# An antibody Fv against ribosome-binding factor A, variant by variant

The target is ribosome-binding factor A from a gammaproteobacterium, a small protein that helps bacteria mature their small ribosomal subunit.

Target sequence: MTNRIYKIQDLLHKEIAQLLLKDVNNPALDGFITISGVSVSKDLKNAEIFFTTLNTKKTKIEDELNKSKNFIKNELSKRVHLKRVPNLKFTYDKTSESSQRIDNIIKTFNASEKQ

The binder is an antibody Fv, a heavy variable domain (H:) paired with a light one (L:).

Starting design: VH: EVQLQESGPSLVKPSQTLSLTCSVTGDSITSGSASWIRKFPGNKLEYMGYILYSGITNYHPSLKSRISITRDTSKNQYYLQLNSVTTEDTATYYCASLFGEVWGAGTTVTVSS VL: DIVLTQSPATLSVTPGDSVSLSCRASQSVDDDLHWYQQKSHESPRLLIKYADELMSGIPSRFSGSGSGTDFTLSINSVETEDFGMYFCQQDYGDPDTFGGGTKLEIK

Structure prediction before any mutation:
Amino acid sequence: MTNRIYKIQDLLHKEIAQLLLKDVNNPALDGFITISGVSVSKDLKNAEIFFTTLNTKKTKIEDELNKSKNFIKNELSKRVHLKRVPNLKFTYDKTSESSQRIDNIIKTFNASEKQ
Amino acid sequence: EVQLQESGPSLVKPSQTLSLTCSVTGDSITSGSASWIRKFPGNKLEYMGYILYSGITNYHPSLKSRISITRDTSKNQYYLQLNSVTTEDTATYYCASLFGEVWGAGTTVTVSS
Amino acid sequence: DIVLTQSPATLSVTPGDSVSLSCRASQSVDDDLHWYQQKSHESPRLLIKYADELMSGIPSRFSGSGSGTDFTLSINSVETEDFGMYFCQQDYGDPDTFGGGTKLEIK
Repeated sequence: MTNRIYKIQDLLHKEIAQLLLKDVNNPALDGFITISGVSVSKDLKNAEIFFTTLNTKKTKIEDELNKSKNFIKNELSKRVHLKRVPNLKFTYDKTSESSQRIDNIIKTFNASEKQ
Repeated sequence: EVQLQESGPSLVKPSQTLSLTCSVTGDSITSGSASWIRKFPGNKLEYMGYILYSGITNYHPSLKSRISITRDTSKNQYYLQLNSVTTEDTATYYCASLFGEVWGAGTTVTVSS
Repeated sequence: DIVLTQSPATLSVTPGDSVSLSCRASQSVDDDLHWYQQKSHESPRLLIKYADELMSGIPSRFSGSGSGTDFTLSINSVETEDFGMYFCQQDYGDPDTFGGGTKLEIK
């Protein structure tokens, strides 16, 4: 994997997280959605966006994110200066269920200070 | 518009630690990540390393044992620490956005007794 | 390390001349090759990214070409503000590296 791909994955992670927080007003996406990782193909044409959520209806959230993927790609193209903005696919991070349990325990101890 | 400004000492003695600060102002899609580059006398550029938005760092292999890049996101600042400097570390030091779109003005550091 | 070899080291021209600057990589960097300009007492300025994509605000007399190992920066009709150092940079490999530079100077 090239340094360029690592930098692009980091950029997309940041910008998609910000878009989901500020600019996507879809009530079906209600709940805490966290981008847990980004994987960009070697040809830079496709990006898989991994997410976690506290919402128990994770399949519905995944479907709604993928219904919004072209809107999100268009908003990315206004924010980033890449040669090409890759096509997006949102995938629920199945390893996140163990991570969410651990993270929720930590948040209980630190509830007033963290974001 | 994003602006970057390096600050720190202009003279450091051999064996000491060089510490520089990059202060970032303005709104940018590249906020949260940064690179450090230095220019030696004789116009040779060296990419020292970077810190990603995620907090992951990457360092030039020749510097890995003595370099540290950190940040304080609440202050919009990035830091370079280079331990055990020698006269060969005399250079102009720049911070830049991760993809090189914006560079600071640079700060010249001389390592001398 | 991927070595970038720039030639010529110095290029002396008269304003109005057209020039080409070469950057050769020791191994393929695909199109992850970028060009910077640095004038005396200034910081580097990104001119071209991904071998041939001109940055916003850079005059159209600048252009880039190449892929793999051989890259060219062209300046059509050099202007007095163009004199200075030109560097290529790759971020395909780890670590990122710069070429040794080409000095564009007035004849």

Every structure and every effect on binding described here is computed, not measured. Residues are counted sequentially along each chain, so the numbers can differ from antibody numbering schemes. Residues without a prefix belong to the target.

The site is mostly a helix near the target's start, running from Asn3 to Lys14, with a loop around His81 and Lys83 beside it. It is rich in positive charge: Arg4, Lys7, Lys14 and Lys83. Asp10 is an acidic exception, and Ile8 and Leu11 offer greasy surface. In the starting model, the heavy chain covers Lys7, Asp10 and Lys14, while the light chain holds Thr2, Asn3, Arg4 and Lys83. Each variant below is built on the running best, which at first is the starting design.

## H:F99Y, L:D91T and L:Y92E

Quick sanity check on H:F99Y with L:D91T and L:Y92E: gain, loss, or wash?

Loss, and a large one by prediction; the running best stays put. In the running best, H:Phe99 in CDR-H3 lies against Arg4, Lys7, Ile8 and Leu11. In CDR-L3, L:Asp91 forms salt bridges with Arg4 and Lys7, and L:Tyr92 rests on Thr2. The model can't place the variant reliably, so its new contacts are unknown. One possible factor is the hydroxyl that Tyr adds beside greasy Ile8 and Leu11, but the three edits can't be separated.

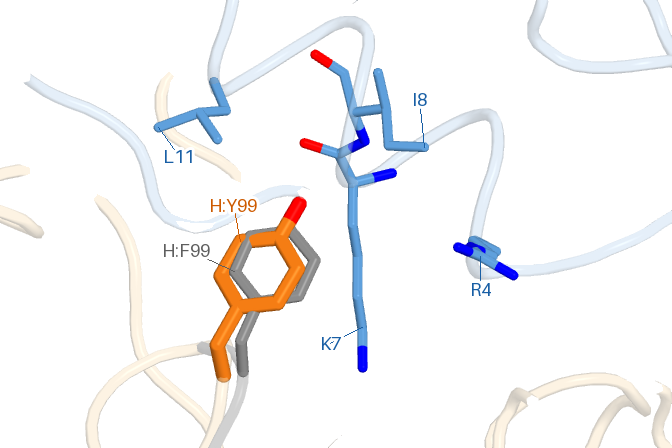
Close-up of H:F99Y near the target's Arg4, Lys7, Ile8 and Leu11, with the old side chain gray, the new one orange and the target's residues blue. Here and below, any dashes link polar atoms that lie close in one sampled model; the text counts only contacts that most of the models share.

## H:S54Y and L:D91P

How would H:S54Y together with L:D91P change the interaction with the target?

It likely wouldn't change it: the prediction is about level, and neither edit is carried forward. In CDR-H2, H:Tyr54 keeps the backbone hydrogen bond to Asp10 that H:Ser54 makes, and adds contact with His13 and Lys14. L:Pro91 keeps the backbone pairing with Arg4 but loses the salt bridges of L:Asp91. Meanwhile L:Asp32 gains a salt bridge with Arg4, which may offset part of that loss, since one acid can stand in for another.

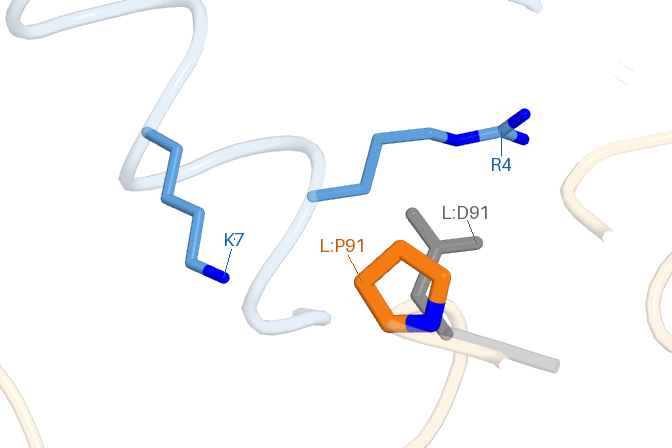
Close-up of L:D91P near the target's Arg4 and Lys7.

## H:L52V, H:Y53V and H:N58D

Pick a word for the predicted binding of the variant with H:L52V, H:Y53V and H:N58D: stronger or weaker?

Weaker, so the running best is unchanged. All three positions are in CDR-H2. H:Leu52 sits against Asp10, H:Tyr53 bonds to Asp10 through its backbone and lies on Lys14, and H:Asn58 only grazes Asn3. No dependable placement emerges for the variant. Val is much smaller than Tyr, so cover over Lys14 is probably lost at position 53, though the other edits may share the blame.

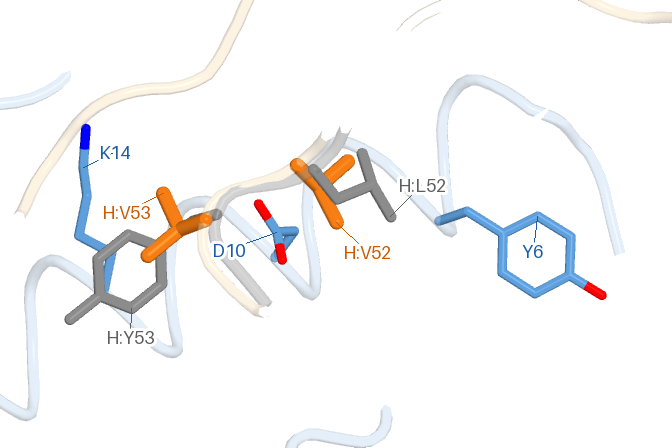
Close-up of H:Y53V and H:L52V, with the variant laid onto the earlier design's pose, near the target's Tyr6, Asp10 and Lys14.

## L:D31E, L:E53W and L:D91S

Rate L:D31E, L:E53W and L:D91S as a set: helps, hurts, or neutral?

Neutral, as predicted; the running best holds. L:Asp31 in CDR-L1 has a salt bridge with Lys83, and L:Glu31 loses steady contact with the target. L:Asp52 picks up a salt bridge with Lys83 instead. In CDR-L2, L:Trp53 spreads from Lys83 onto His81 and Leu82, as its greater size would allow. L:Ser91 keeps only the backbone pairing with Arg4, while L:Asp32 again gains a salt bridge there. Losses and gains appear to balance.

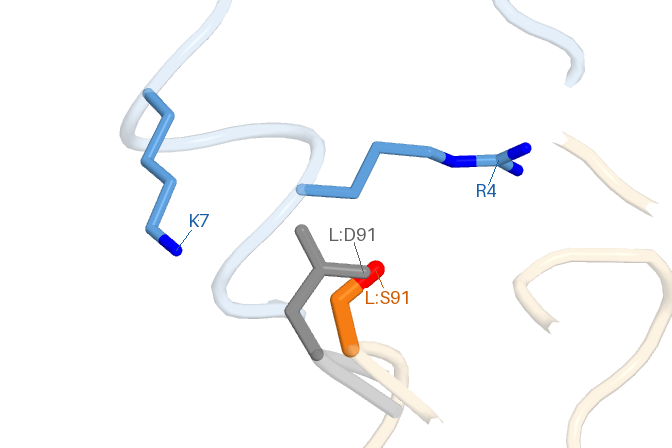
Close-up of L:D91S near the target's Arg4 and Lys7.

## H:S28D, H:L52N and L:D91S

Hey, H:S28D, H:L52N and L:D91S together: good idea or bad idea for binding?

Bad idea; predicted binding drops by a large margin, and nothing is carried forward. H:Ser28 in CDR-H1 has no steady contact to lose, H:Leu52 sits against Asp10, and L:Asp91 grips Arg4 and Lys7. The variant has no trustworthy pose. L:D91S also appears in the preceding variant, which stays level, so suspicion leans toward the heavy-chain edits. The contacts don't say which one, or why.

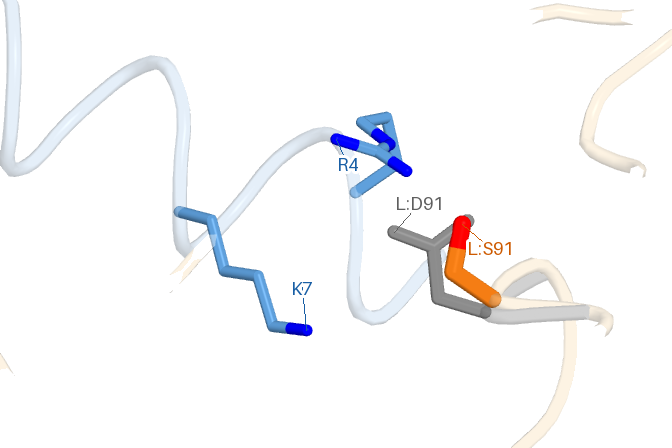
Close-up of L:D91S, with the variant laid onto the earlier design's pose, near the target's Arg4 and Lys7.

## H:Y50R and L:E53S

Quick sanity check on H:Y50R with L:E53S: gain, loss, or wash?

Loss, the prediction says, and the running best remains. H:Tyr50 in CDR-H2 hydrogen-bonds to Asn3 and lies against Lys7, while L:Glu53 rests on Lys83. The modelled variant is too uncertain to show what replaces them. Arg brings a positive charge close to the positive Lys7, so repulsion is a likely contributor. L:E53S, which leaves a much smaller side chain by Lys83, could matter too.

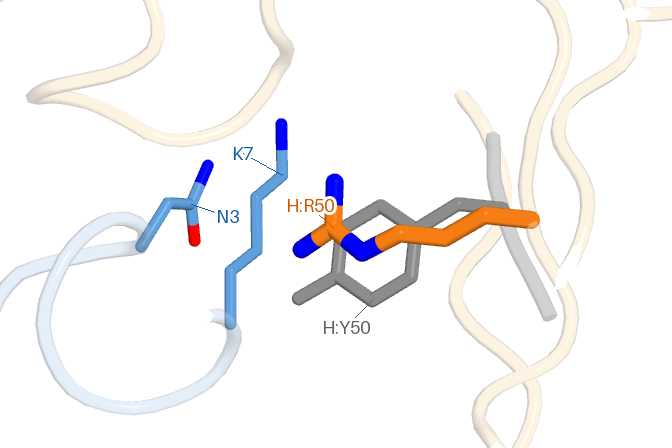
Close-up of H:Y50R near the target's Asn3 and Lys7.

## H:Y50M, L:D31L and L:G93T

How would H:Y50M, L:D31L and L:G93T change the interaction with the target?

They would weaken it greatly, according to the prediction, so the running best stays. H:Tyr50 touches Asn3 and Lys7, L:Asp31 pairs with Lys83, and L:Gly93 in CDR-L3 makes a backbone hydrogen bond to Asn3. The new arrangement can't be read with confidence. Met has no hydroxyl, so it probably can't replace the hydrogen bond of H:Tyr50, but this set doesn't isolate that effect.

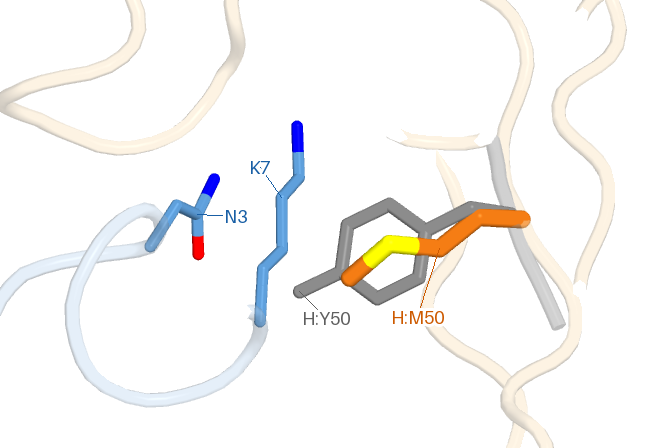
Close-up of H:Y50M, with the variant laid onto the earlier design's pose, near the target's Asn3 and Lys7.

## H:N58L, L:Y92G and L:D94P

Pick a word for the predicted binding of the variant with H:N58L, L:Y92G and L:D94P: stronger or weaker?

Weaker, and none of the edits is kept. All three positions are near the start of the target's chain: H:Asn58 brushes Asn3, L:Tyr92 rests on Thr2, and L:Asp94 in CDR-L3 lies against Asn3. The variant's pose is unresolved, and the known contacts are too modest to explain the drop or assign it to one edit.

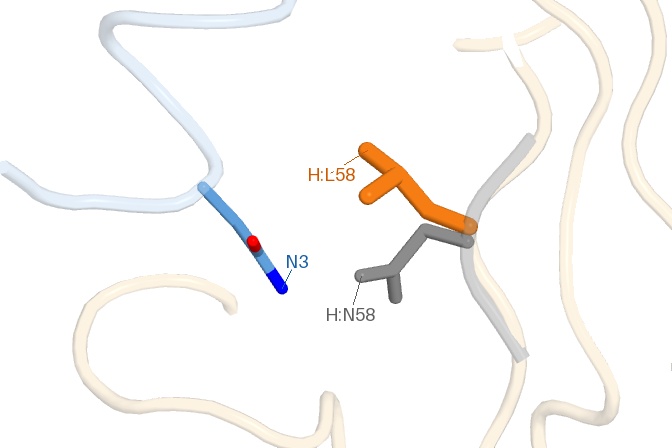
Close-up of H:N58L, with the variant laid onto the earlier design's pose, near the target's Asn3.

## H:Y53L, H:S54L and L:D31Y

Rate H:Y53L, H:S54L and L:D31Y as a set: helps, hurts, or neutral?

Hurts, by prediction; the running best is untouched. H:Tyr53 and H:Ser54 both reach Asp10 through backbone hydrogen bonds, and H:Tyr53 also covers Lys14. L:Asp31 pairs with Lys83. The model gives no firm view of the replacements. Leu lacks the aromatic ring that H:Tyr53 lays on Lys14, and L:Tyr31 has no negative charge to offer Lys83. Either could plausibly contribute.

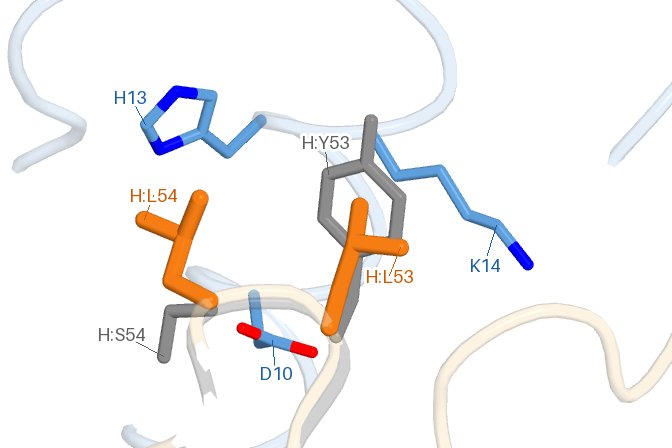
Close-up of H:Y53L and H:S54L, with the variant laid onto the earlier design's pose, near the target's Asp10, His13 and Lys14.

## H:Y53F and L:Y92G

Hey, H:Y53F with L:Y92G: good idea or bad idea for binding?

Neither, really. Predicted binding holds steady, and the running best is kept. H:Phe53 retains the backbone bond to Asp10 and the contact with Lys14, and now also lies against Asp10. That suggests the ring matters more here than the hydroxyl. L:Gly92 leaves only a faint touch on Thr2. Around them, L:Asp91 loses its salt bridge with Arg4 while L:Asp32 gains one, and L:Asp94 gains a hydrogen bond to Asn3.

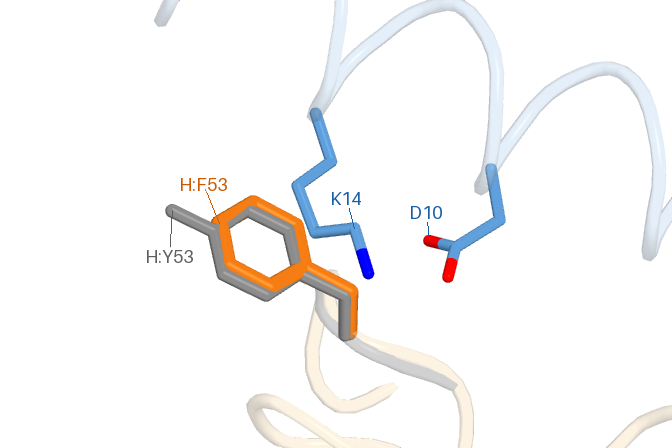
Close-up of H:Y53F, with the old binder laid onto the new pose, near the target's Asp10 and Lys14.

## H:F99K and L:D94R

Quick sanity check on H:F99K with L:D94R: gain, loss, or wash?

Loss, predicted to be large, so the running best stands. H:Phe99 covers Arg4, Lys7, Ile8 and Leu11, and L:Asp94 lies against Asn3. No reliable pose shows where the new side chains go. Both edits add positive charge to a surface already crowded with it, and repulsion from Arg4 and Lys7 is the likely problem.

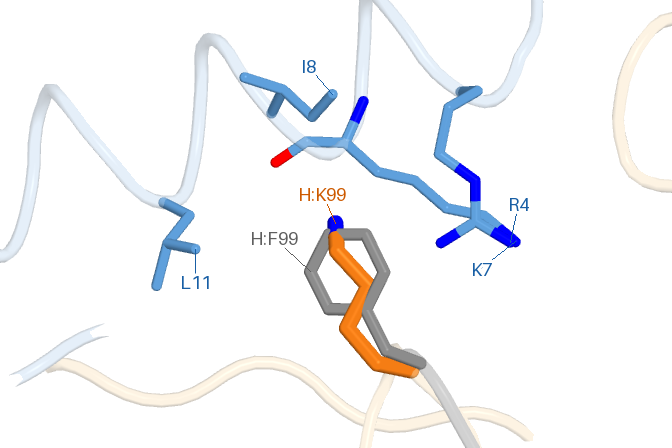
Close-up of H:F99K, with the variant laid onto the earlier design's pose, near the target's Arg4, Lys7, Ile8 and Leu11.

## H:L52T, L:Y50Q and L:E53Y

How would H:L52T, L:Y50Q and L:E53Y change the interaction with the target?

They would strengthen it, the prediction says, and all three are carried forward in a new running best. H:Thr52 still sits against Asp10. In CDR-L2, L:Gln50 keeps the contacts L:Tyr50 has with Arg4 and Lys83 and adds a backbone hydrogen bond to Lys83. L:Tyr53 stays on Lys83, where its broad ring may suit the lysine's long chain. Nearby, L:Lys49 now touches Leu82 and Lys83, and H:Ile56 reaches Tyr6. The gain belongs to the set, not to any one edit.

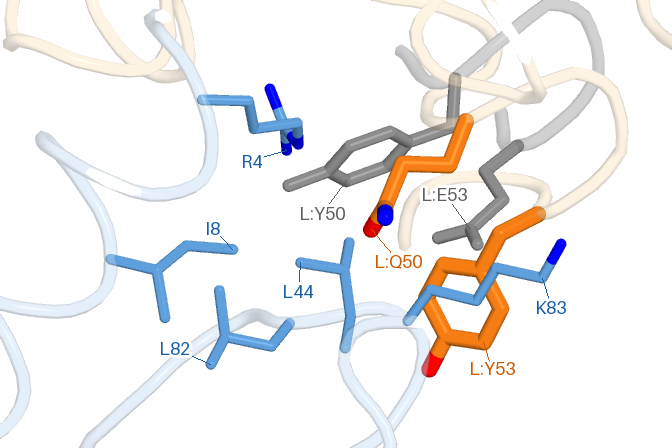
Close-up of L:Y50Q and L:E53Y near the target's Arg4, Ile8, Leu44, Leu82 and Lys83.

## H:I56Y, H:L98F and L:D96N

Pick a word for the predicted binding of the variant with H:I56Y, H:L98F and L:D96N: stronger or weaker?

Weaker, by a wide margin, and the running best doesn't change. H:Ile56 in CDR-H2 lies on Tyr6, H:Leu98 in CDR-H3 lies on Lys7, and L:Asp96 in CDR-L3 hydrogen-bonds to Asn3 and forms a salt bridge with Lys7. The variant's contacts can't be read reliably. Asn is close to Asp in size but carries no charge, so the salt bridge with Lys7 is probably lost. The two larger heavy-chain side chains may also play a part.

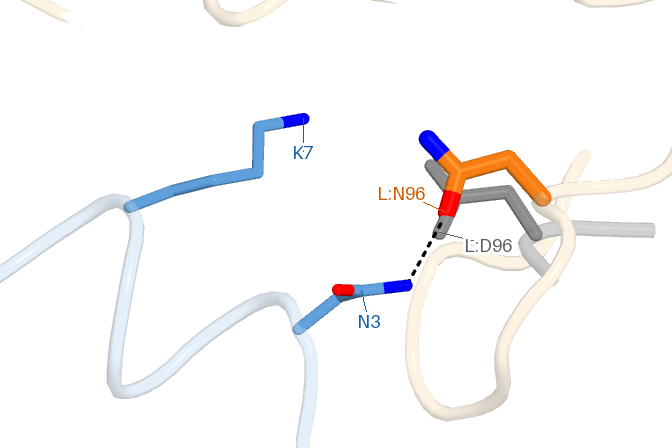
Close-up of L:D96N near the target's Asn3 and Lys7.

## H:I29T and H:I56N

Rate H:I29T with H:I56N: helps, hurts, or neutral?

Helps, as predicted, and both edits join the running best. H:Ile29 in CDR-H1 barely meets Lys14 in the design just before this, while H:Thr29 makes a backbone hydrogen bond to it. H:Ile56 offers only greasy contact to Tyr6, and H:Asn56 hydrogen-bonds to it. A polar side chain probably suits that tyrosine's polar hydroxyl, though the pair's gain can't be divided.

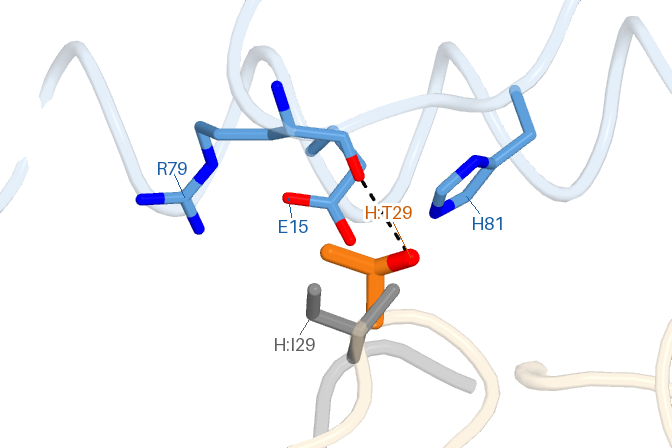
Close-up of H:I29T near the target's Glu15, Arg79 and His81.

## H:Y53D, L:H34D and L:D94N

Hey, H:Y53D, L:H34D and L:D94N together: good idea or bad idea for binding?

Bad idea; predicted binding drops, and the running best is retained. L:Asp34 in CDR-L1 swaps the hydrogen bond of L:His34 for a salt bridge with Arg4, yet the set still loses. H:Asp53 keeps its listed contacts with Asp10 and Lys14, but an acid beside acidic Asp10 likely brings repulsion. L:Asn94, like L:Asp94 before it, hardly meets Asn3. Elsewhere, H:Ser54 loses a hydrogen bond to Asp10, and both H:Phe99 and L:Gln50 come away from Arg4.

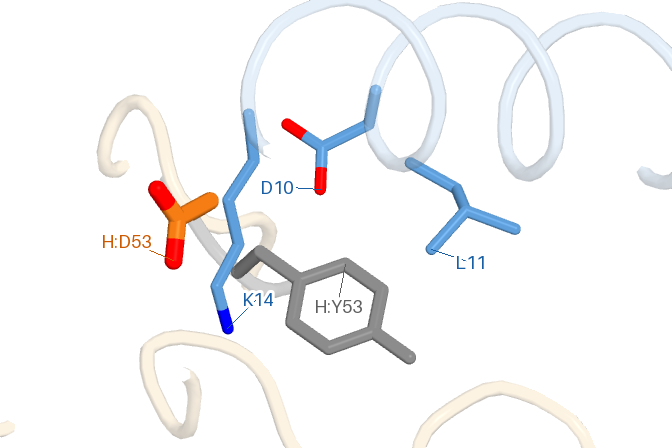
Close-up of H:Y53D near the target's Asp10, Leu11 and Lys14.

## H:S54L, H:F99L and H:G100L

Quick sanity check on H:S54L, H:F99L and H:G100L: gain, loss, or wash?

Gain, by prediction, and all three edits enter the running best. H:Leu54 keeps the backbone bond to Asp10 and adds contact with His13, as a larger, greasier side chain plausibly would. H:Leu99 touches only Lys7, fewer neighbors than H:Phe99 has, and H:Leu100 has no steady contact, just like H:Gly100. Meanwhile H:Tyr47 gains a hydrogen bond to Lys7 and H:Tyr53 reaches His13. Against that, H:Thr52 leaves Tyr6 and L:Asp91 loses its salt bridge with Lys7. The contacts don't fully account for the gain.

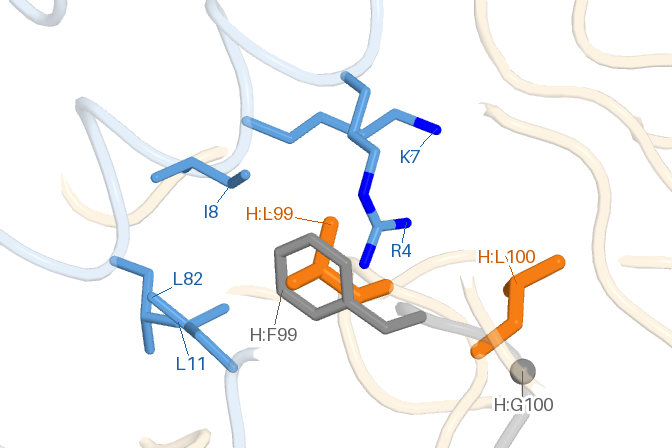
Close-up of H:F99L and H:G100L near the target's Arg4, Lys7, Ile8, Leu11 and Leu82.

## The best design overall

This last variant is the best of all, with a large predicted improvement over the start. It carries H:I29T, H:L52T, H:S54L, H:I56N, H:F99L and H:G100L, plus L:Y50Q and L:E53Y.

Final design: VH: EVQLQESGPSLVKPSQTLSLTCSVTGDSTTSGSASWIRKFPGNKLEYMGYITYLGNTNYHPSLKSRISITRDTSKNQYYLQLNSVTTEDTATYYCASLLLEVWGAGTTVTVSS VL: DIVLTQSPATLSVTPGDSVSLSCRASQSVDDDLHWYQQKSHESPRLLIKQADYLMSGIPSRFSGSGSGTDFTLSINSVETEDFGMYFCQQDYGDPDTFGGGTKLEIK

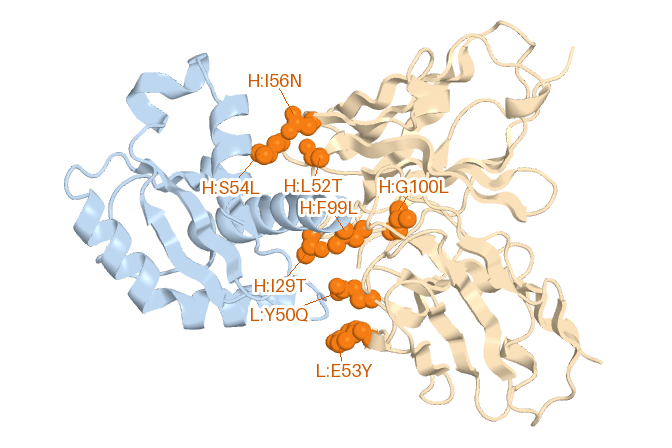
The whole final complex, with the target pale blue, the binder pale orange and the side chains that differ from the start shown as orange spheres.

## What this target wants from a binder

The predictions favor acids on the light chain facing the target's positive patch. L:Asp96 pairs with Lys7, and its one replacement, by Asn, falls in a set that loses badly. L:Asp31 pairs with Lys83; Glu is tolerated there, while Leu and Tyr appear only in losing sets. L:Asp91 is more forgiving: Ser and Pro can both hold level when L:Asp32 takes up Arg4. More acid isn't automatically better, as the set with L:H34D shows.

On the heavy chain, an aromatic at position 53 looks valuable over Lys14. Phe holds level, while sets with Val, Leu or Asp lose. H:Tyr50, touching Asn3 and Lys7, also looks worth keeping, since sets with Arg or Met there fare worse. At position 56, Asn bonding to Tyr6 belongs to a gaining pair, whereas Tyr belongs to a losing set.

Some positions depend on their partners. H:S54L loses alongside H:Y53L but gains when H:Tyr53 stays. At position 99, Leu joins a gain, while Tyr and Lys join large losses. In CDR-L2, Tyr at position 53 joins a gain, Trp holds level and Ser joins a loss, which hints at a broad side chain over Lys83.

The clearest thing to avoid is added positive charge near Arg4 and Lys7. Changes at L:Asp94 also deserve caution, because every set containing one is predicted to lose. Most edits here were tested in company, so these are leanings to test singly, not settled rules.